A protein surface that mixes exposed hydrophobic side chains, charged groups and open backbone poses a threefold problem. A binder has to cover the hydrocarbon, pair with the backbone's hydrogen-bonding groups and accommodate the charges, all from one folded shape. The surface here belonged to a pentapeptide repeat-containing protein from Paludibaculum, and the binder was a 64-residue miniprotein. All structures and binding effects were computed, not measured, and may be mistaken.

Target sequence: MANPEHLYILQQGVPGWNNWRSRNPEDRPDFSGADLVGKDLSGADLSRGNFQGADLTGANLTGCDLRVANLTAARLPAAILIRANLGLADLIDADLRAANLTSACLNGANLRRADLSESTLFETDLSRARLIDTRLSKADLKRADLRGAVLV

Starting binder: MKEFTFRIEFPNGSSEDFTLTLDNFDELLKEIKEVLKENGEPETLEEIISILQTLKESLKEEEE

Modelled complex:
């Protein structure tokens, strides 16, 4: 389950969280199972963070660094991920229905069994992403980059 | 953008790249059906069809 100290620091605001990250580069954020519904986390350094099973429904993650994050089974319906960096993130079984991923980077991300139905993937970098058993019904993929992405 | 290039991986670790355009949807589906059948994975075809239809709709909207 989530580290209560990390939750406390994050709740004080993104600038303080980012400062703590810069001073604690070896610590990996732990928000597993956390309730982050509707939180404004825009611009946060969440790289390498553990969000397994976290609830990020409707969260604002605009411009977040989520590289190499563990988002397995995370709930992100309607999350705002505009320009977020999810490179090499693990999104196996993640719920991203109706998420806005405009201009996000998902280069090399693992989206196996993720649900991206009704999401916005306009100009999204999905190159080398793994989209095995991924749901994309009604997703907007205009100008997305799928070079090297695996669909099966 | 008038095309999507993507990859299909097979159980033996090999892979093949495909390119979808507005002009080749039916022919591409036929090719993918044959490749999936040859590699013993006909059950994944329905998922591929769904994804390709979504990509085709995105190409149509970009053209318009």
């Amino acid at each position: 389950m989530a580290n209560p100290e990390h939750l406390y620091i994050l709740q004080q605001g993104v600038p303080g969280w980012n400062n703590w990250r810069s001073r604690n580069p070896e610590d990996r954020p732990d928000f597993s199972g956390a309730d982050l519904v509707g939180k404004d986390l825009s611009g946060a350094d969440l790289s390498r963070g553990n969000f397994q099973g976290a609830d990020l429904t409707g969260a604002n993650l605009t411009g977040c660094d989520l590289r190499v994050a563990n988002l397995t089974a995370a709930r992100l319906p309607a999350a705002i991920l505009i320009r977020a960096n999810l490179g090499l993130a693990d999104l196996i079984d993640a719920d991203l229905r109706a998420a806005n991923l405009t201009s996000a980077c998902l280069n090399g991300a693992n989206l196996r069994r993720a649900d991206l139905s009704e999401s916005t993937l306009f100009e999204t970098d999905l190159s080398r992403a793994r989209l095995i058993d991924t749901r994309l019904s009604k997703a907007d993929l205009k100008r997305a980059d799928l070079r090297g992405a695996v669909l099966v | 953008m008038k095309e999507f290039t993507f990859r299909i991986e097979f159980p033996n670790g090999s892979s093949e790249d495909f390119t979808l355009t507005l002009d080749n949807f039916d022919e591409l589906l036929k090719e993918i059906k044959e490749v999936l059948k040859e590699n013993g994975e006909p059950e994944t075809l329905e998922e591929i069809i769904s994804i390709l239809q979504t990509l085709k709709e995105s190409l149509k909207e970009e053209e318009e």

The site lay in loops at the target's C-terminal end, from R130 to V152. Below, residues numbered above 64 belong to the target and the rest to the binder.

In the starting model, the binder's first strand ran along the target's tail, with backbone hydrogen bonds from T5 to R147, from R7 to A149 and L151, and from E9 to V152. F4, F6 and I8 lay against hydrophobic target residues. The binder's second helix added I48, I51 and L55 to this nonpolar contact, while E61 and E62 formed salt bridges with the target's K142 and R143. Each mutant was made from the best design so far and compared with it.

The first mutant, F6W+E9R, looked like a large downgrade in silico. F6 had rested on the target's L151, and E9 had covered V150 and formed a salt bridge with R130. The mutant could not be placed reliably on the target. Arginine facing R130 might be repelled and tryptophan might crowd the strand, but the two effects could not be separated.

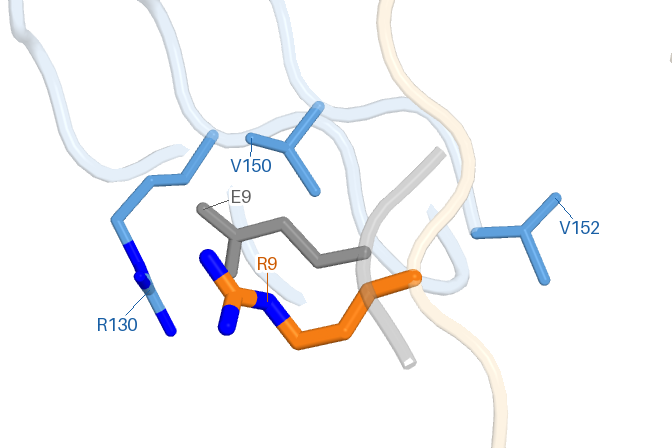
E9R beside the target's R130, V150 and V152, with the old side chain in gray, the new one in orange and target residues in blue. These views use one predicted model apiece and draw its polar contacts as dashes; the text counts only contacts that most of the models share.

Predicted affinity after L36P was sharply reduced. L36, in the first helix, had only grazed the target's V152, yet no dependable complex emerged without it. Proline lacks the backbone NH that a helix needs, so the damage probably fell on the binder's own fold.

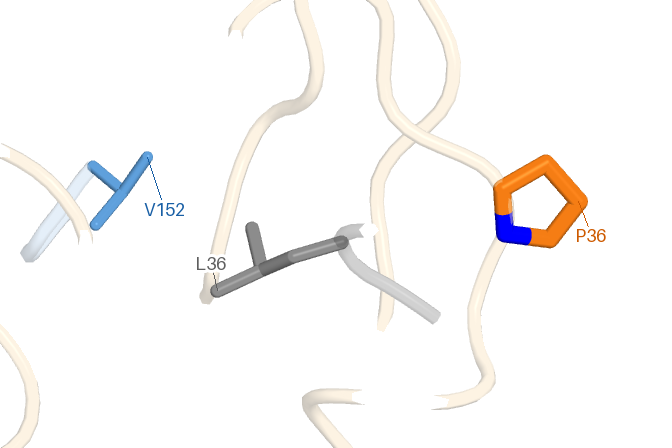
L36P near the target's V152, with the mutant laid onto the earlier design's pose.

For E9Y, the computed change in binding was a large decrease. Glutamate had reached R130, V150 and V152, whereas tyrosine left the binding mode uncertain. The mutation both removed a charge and added a bulky ring, and this mutant alone could not show which mattered.

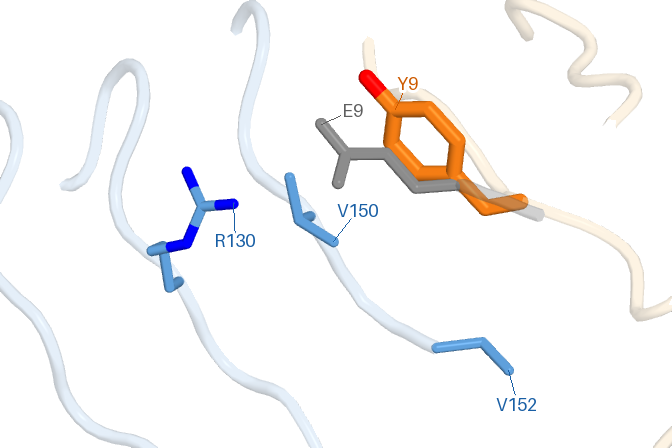
E9Y with the target's R130, V150 and V152.

K2P+S50D moved predicted binding upward, and the mutant became the best design so far. Position 2, in a loop, had no stable contact with the target as either lysine or proline. S50, in the second helix, had brushed S137, and D50 made no lasting contact. The interface therefore did not explain the gain, and neither mutation could claim it alone. Both were carried forward.

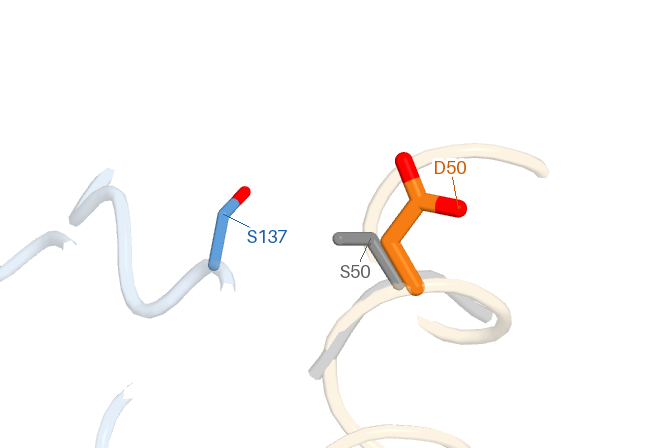
S50D beside the target's S137.

Checked in silico, F4H looked like a severe downgrade. F4 had nestled among the target's L141, A144 and L146, and with histidine no trustworthy arrangement was found. Histidine keeps a flat ring, but its nitrogens need hydrogen-bond partners that these hydrocarbon side chains cannot offer, which was a likely cause.

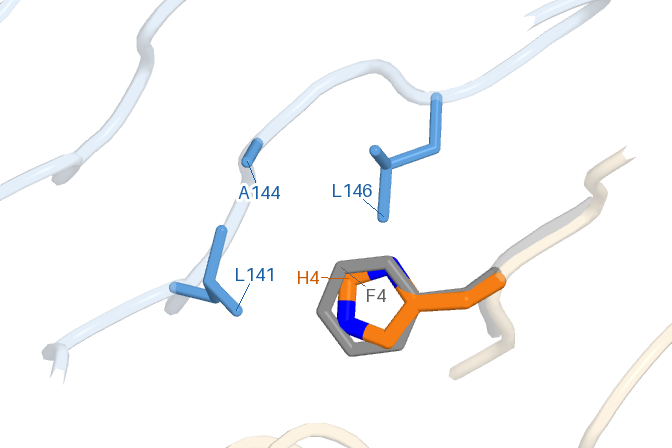
F4H among the target's L141, A144 and L146.

Modelled affinity improved after E47N, which was kept in the new best design so far. E47, in the second helix, had put its negative charge close to that of the target's D133. Neutral N47 only skimmed D133 and T134, so the benefit plausibly came from relieving repulsion. Elsewhere, D50 gained a hydrogen bond to S137 and I51 lost its contact with L151, and these shifts may also have counted.

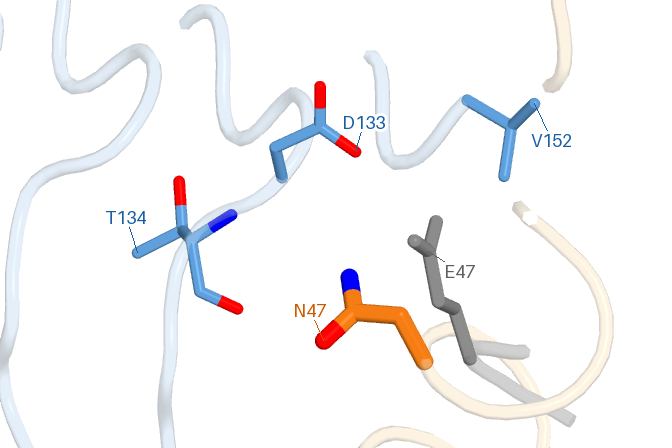
E47N with the target's D133, T134 and V152.

The predicted effect of T5S+L55M was a steep decrease in binding. T5 had paired with the backbone of R147, and L55, in the second helix, had lain against L141 and L146. The mutant had no well-defined position on the target. Both mutations look conservative, but serine favors strands less than threonine does, and methionine is more flexible than leucine. Either could have loosened the fit.

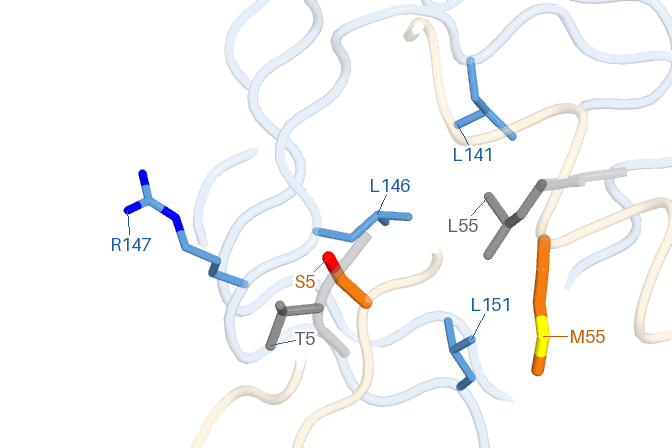
L55M and T5S with the target's L141, L146, R147 and L151, the mutant laid onto the earlier design's pose.

With F6W+N47Q, expected binding went far downward. W6 still lay on L151, as F6 had. Q47 kept a faint contact with D133 but none with T134, and the hydrogen bond from D50 to S137 disappeared. These modest shifts did not clearly account for so large a drop. F6W had now appeared in two poorly ranked mutants, though never by itself.

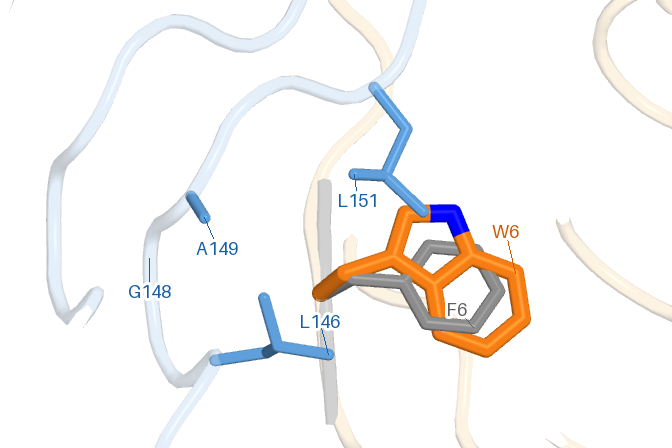
F6W with the target's L146, G148, A149 and L151.

E9W+E62A came out of the calculation as a major downgrade. W9 lost both the salt bridge to R130 and the backbone bond to V152, and only grazed V150 and V152. At the end of the second helix, E62 had rested against R143, whereas A62 just brushed K142. T54 also let go of A139, and S58 no longer leaned on K142. Both ends of the interface had loosened, so the blame could not be assigned to one mutation.

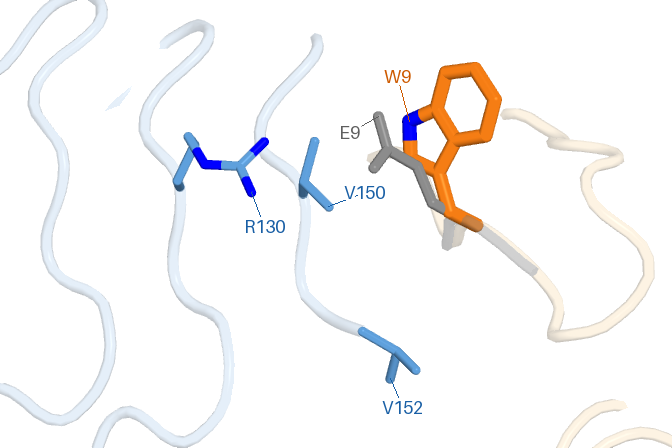
E9W beside the target's R130, V150 and V152.

Affinity after F4K was predicted to be greatly reduced. The phenyl ring's contacts with L141, A144 and L146 gave way to a complex too uncertain to interpret. Burying a charge among these residues would be costly. Together with F4H, this suggested that position 4 needed a large nonpolar side chain.

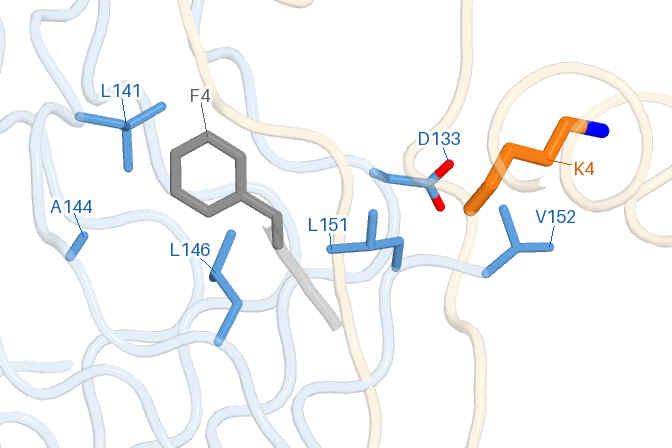
F4K with target residues including L141, A144 and L146, the mutant laid onto the earlier design's pose.

For I51D+S58N, the computed change in binding was about nil, and neither mutation was kept. Both sat in the second helix. D51 stayed against L136, as I51 had, and added a hydrogen bond to its backbone. S58 had bonded to the backbone of L141, while N58 reached the backbone of A139 and K142 as well. L36 and T54 gained contacts with V152 and L136, respectively, but F4 lost A144, T54 lost A139 and D50 lost its bond to S137. Gains and losses may have cancelled, especially since new hydrogen bonds must repay the cost of shedding water.

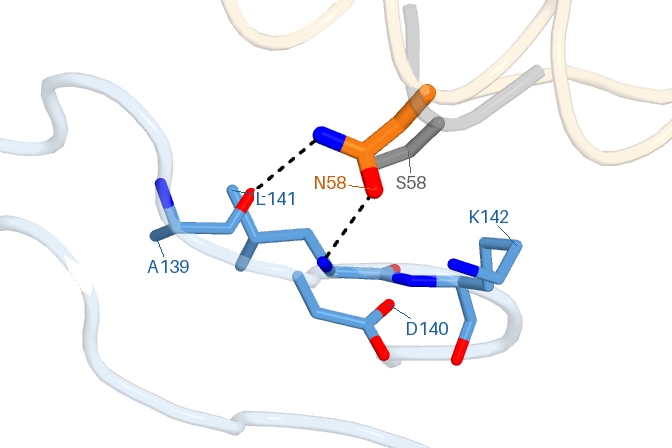
S58N with the target's A139, D140, L141 and K142.

E16F sent predicted binding sharply downward. Position 16, on the second strand, had no persistent target contact before or after. I51 regained L151 and D50 lost its bond to S137, which hardly explained the size of the effect. Replacing a charge with an aromatic ring may have disturbed the binder itself.

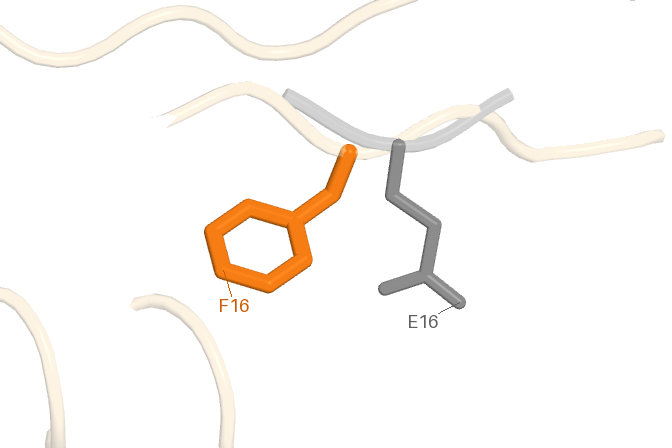
E16F, with no target residue close enough to be drawn.

In silico, E41V looked like a heavy downgrade. E41, in the loop between the helices, had made only glancing contact with V152, and the valine mutant could not be positioned with any certainty. So slight a contact offered little explanation. Branched valine may have suited the shape of the loop poorly.

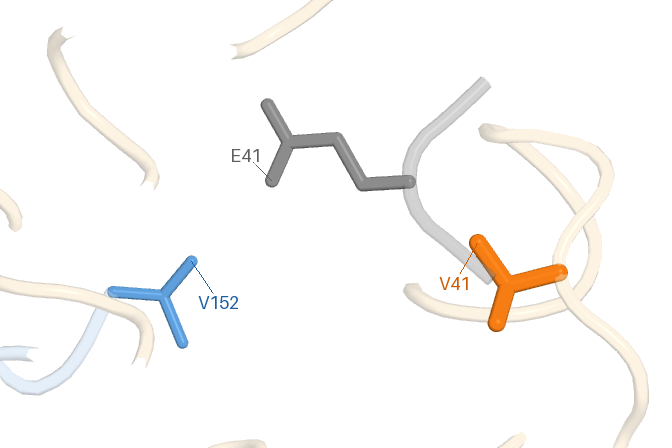
E41V near the target's V152, with the mutant laid onto the earlier design's pose.

Computed affinity after T54S+E61W was much reduced. In the second helix, T54 had touched A139, and E61 had formed a salt bridge with K142 despite lying near the negative D140. No reliable complex remained. Losing threonine's methyl group could have mattered, as could putting a large ring among charged residues, but neither was tested alone.

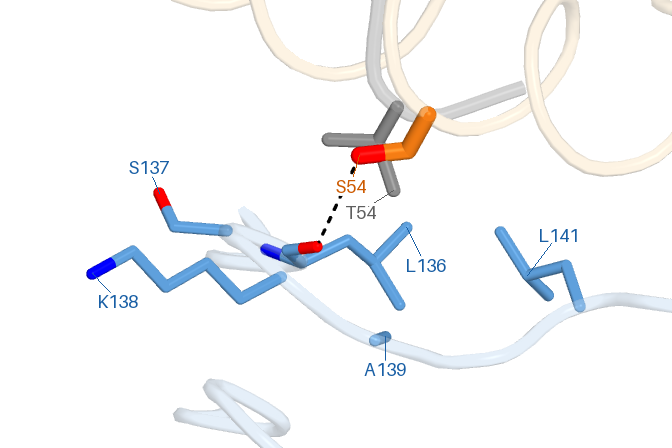
T54S with the target's L136, S137, K138, A139 and L141.

The modelled change for F6D+E9I was a large decrease in binding. F6 had covered L151 and E9 had engaged R130, V150 and V152, but the mutant found no convincing placement. Aspartate is a poor strand former and a poor partner for leucine, while isoleucine cannot form a salt bridge. This pair alone could not distinguish those costs.

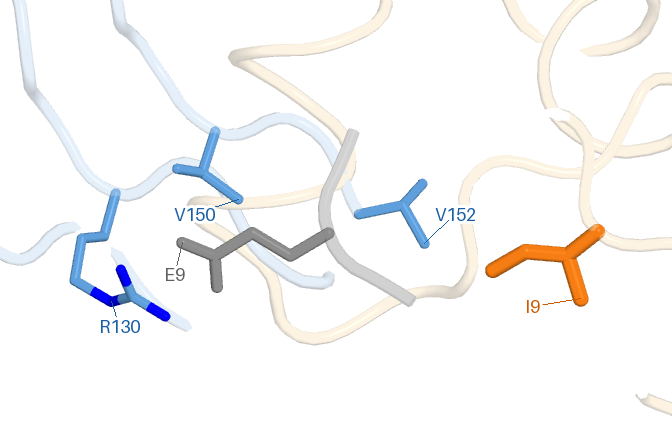
E9I with the target's R130, V150 and V152, the mutant laid onto the earlier design's pose.

For L55R, the predicted direction was steeply downward. L55 had fitted against L141 and L146, the same leucines that F4 touched, and arginine left the complex unresolved. A long, charged side chain probably could not be accommodated in this hydrophobic cluster.

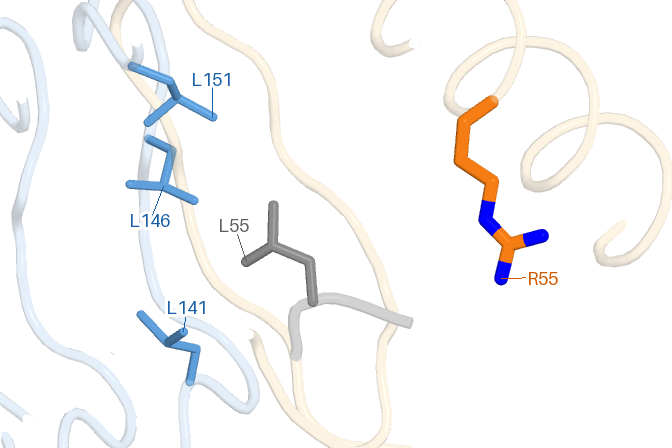
L55R with the target's L141, L146 and L151, the mutant laid onto the earlier design's pose.

R7L, checked in silico, looked like a substantial downgrade. R7 had lain across V150 and made backbone bonds to A149 and L151, and the mutant gave no credible binding mode. Leucine can make the same backbone bonds, so the contacts did not settle the cause. Arginine's long, charge-tipped side chain may have helped hold the strand in the proper register.

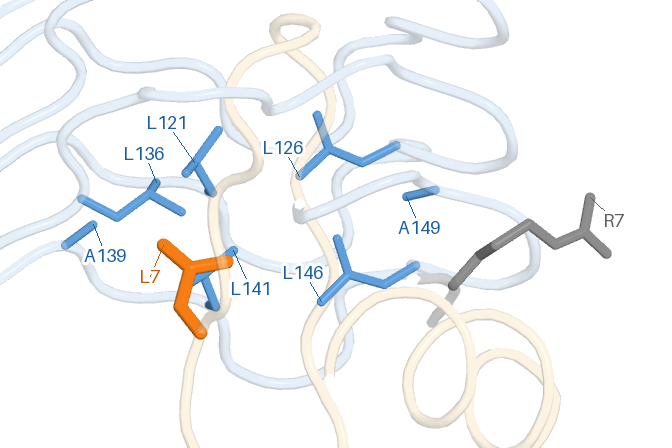
R7L with target residues including L136, L141, L146 and A149, the mutant laid onto the earlier design's pose.

Expected affinity after E9N was strongly reduced. In place of glutamate's contacts with R130, V150 and V152, there was no dependable placement. Asparagine is small, so bulk could not explain every loss at this position. Its weak preference for strands and meagre hydrocarbon surface were possible causes.

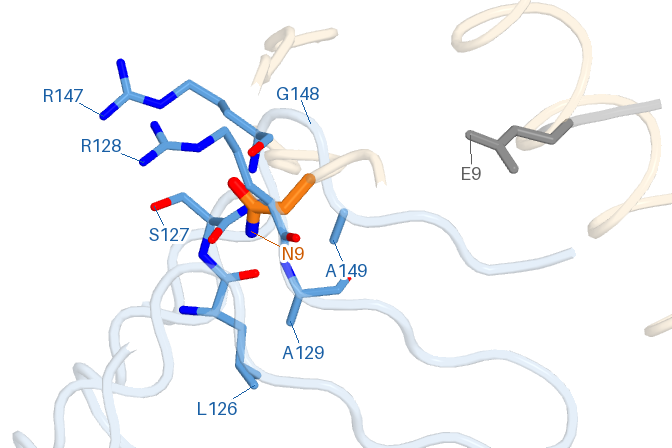
E9N with target residues including R128, R147, G148 and A149, the mutant laid onto the earlier design's pose.

For E9I alone, the predicted change in binding was negligible, and the best design so far stayed as it was. I9 gave up the salt bridge to R130 but kept the contact with V150 and the backbone bond to V152. The charge was therefore dispensable in this setting, perhaps because isoleucine compensated by favoring the strand and fitting V150, without the bulk of tyrosine or tryptophan. The result also pointed to F6D as the likely culprit in F6D+E9I.

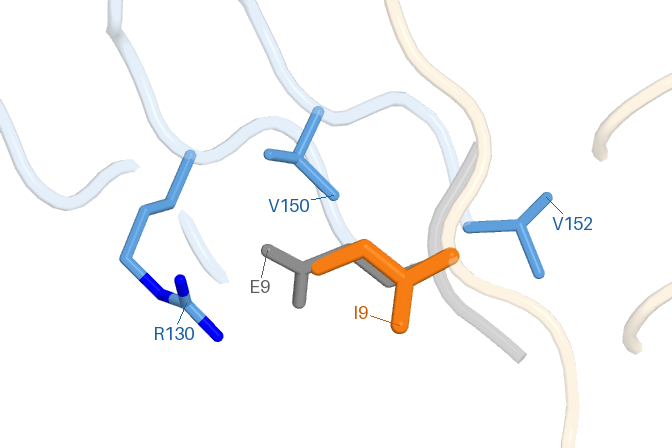
E9I beside the target's R130, V150 and V152.

The best design overall carried K2P+E47N+S50D. It was predicted to bind far better than the starting design, and its interface was modelled with confidence.

Final binder: MPEFTFRIEFPNGSSEDFTLTLDNFDELLKEIKEVLKENGEPETLENIIDILQTLKESLKEEEE

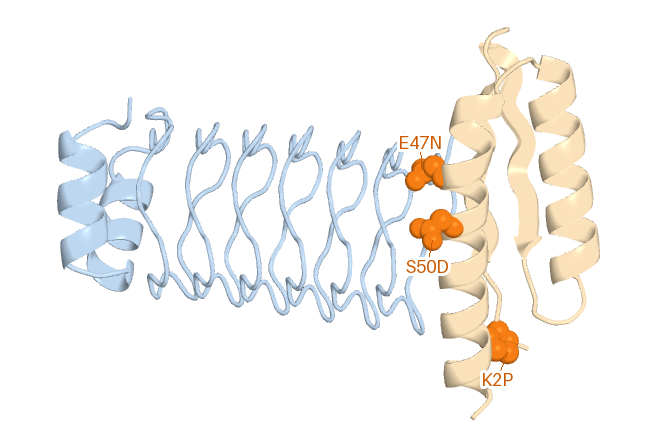
The whole final complex, with the target in pale blue, the binder in pale orange and the side chains that differ from the start as orange spheres.

For this target, the predictions favored a strand paired with the backbone from R147 to V152, supported by hydrophobic side chains. Binder F4 and L55 covered the target's L141 and L146, and the models favored keeping both nonpolar, without histidine or lysine at position 4 or arginine at 55. F6 on L151 was best left as phenylalanine, although its replacements were tested only in pairs, and position 7 preferred arginine to leucine. I8 and I48 covered the end of the target's tail but were never varied. Position 9 accepted glutamate or isoleucine, each keeping contact with V150 and the backbone bond to V152, while mutants with aromatic rings, arginine or asparagine there fared poorly.

Around that core, the predictions favored neutral asparagine over glutamate at position 47, near the target's D133. The best design also had D50 bonded to S137, S58 bonded to the backbone of L141, and glutamates beside K142 and R143, though none was shown to be essential alone. Extra hydrogen bonds from positions 51 and 58 brought no net predicted gain. The models also argued against proline within the first helix and against the hydrophobic replacements tried at E16 and E41, even though these positions had little or no contact with the target.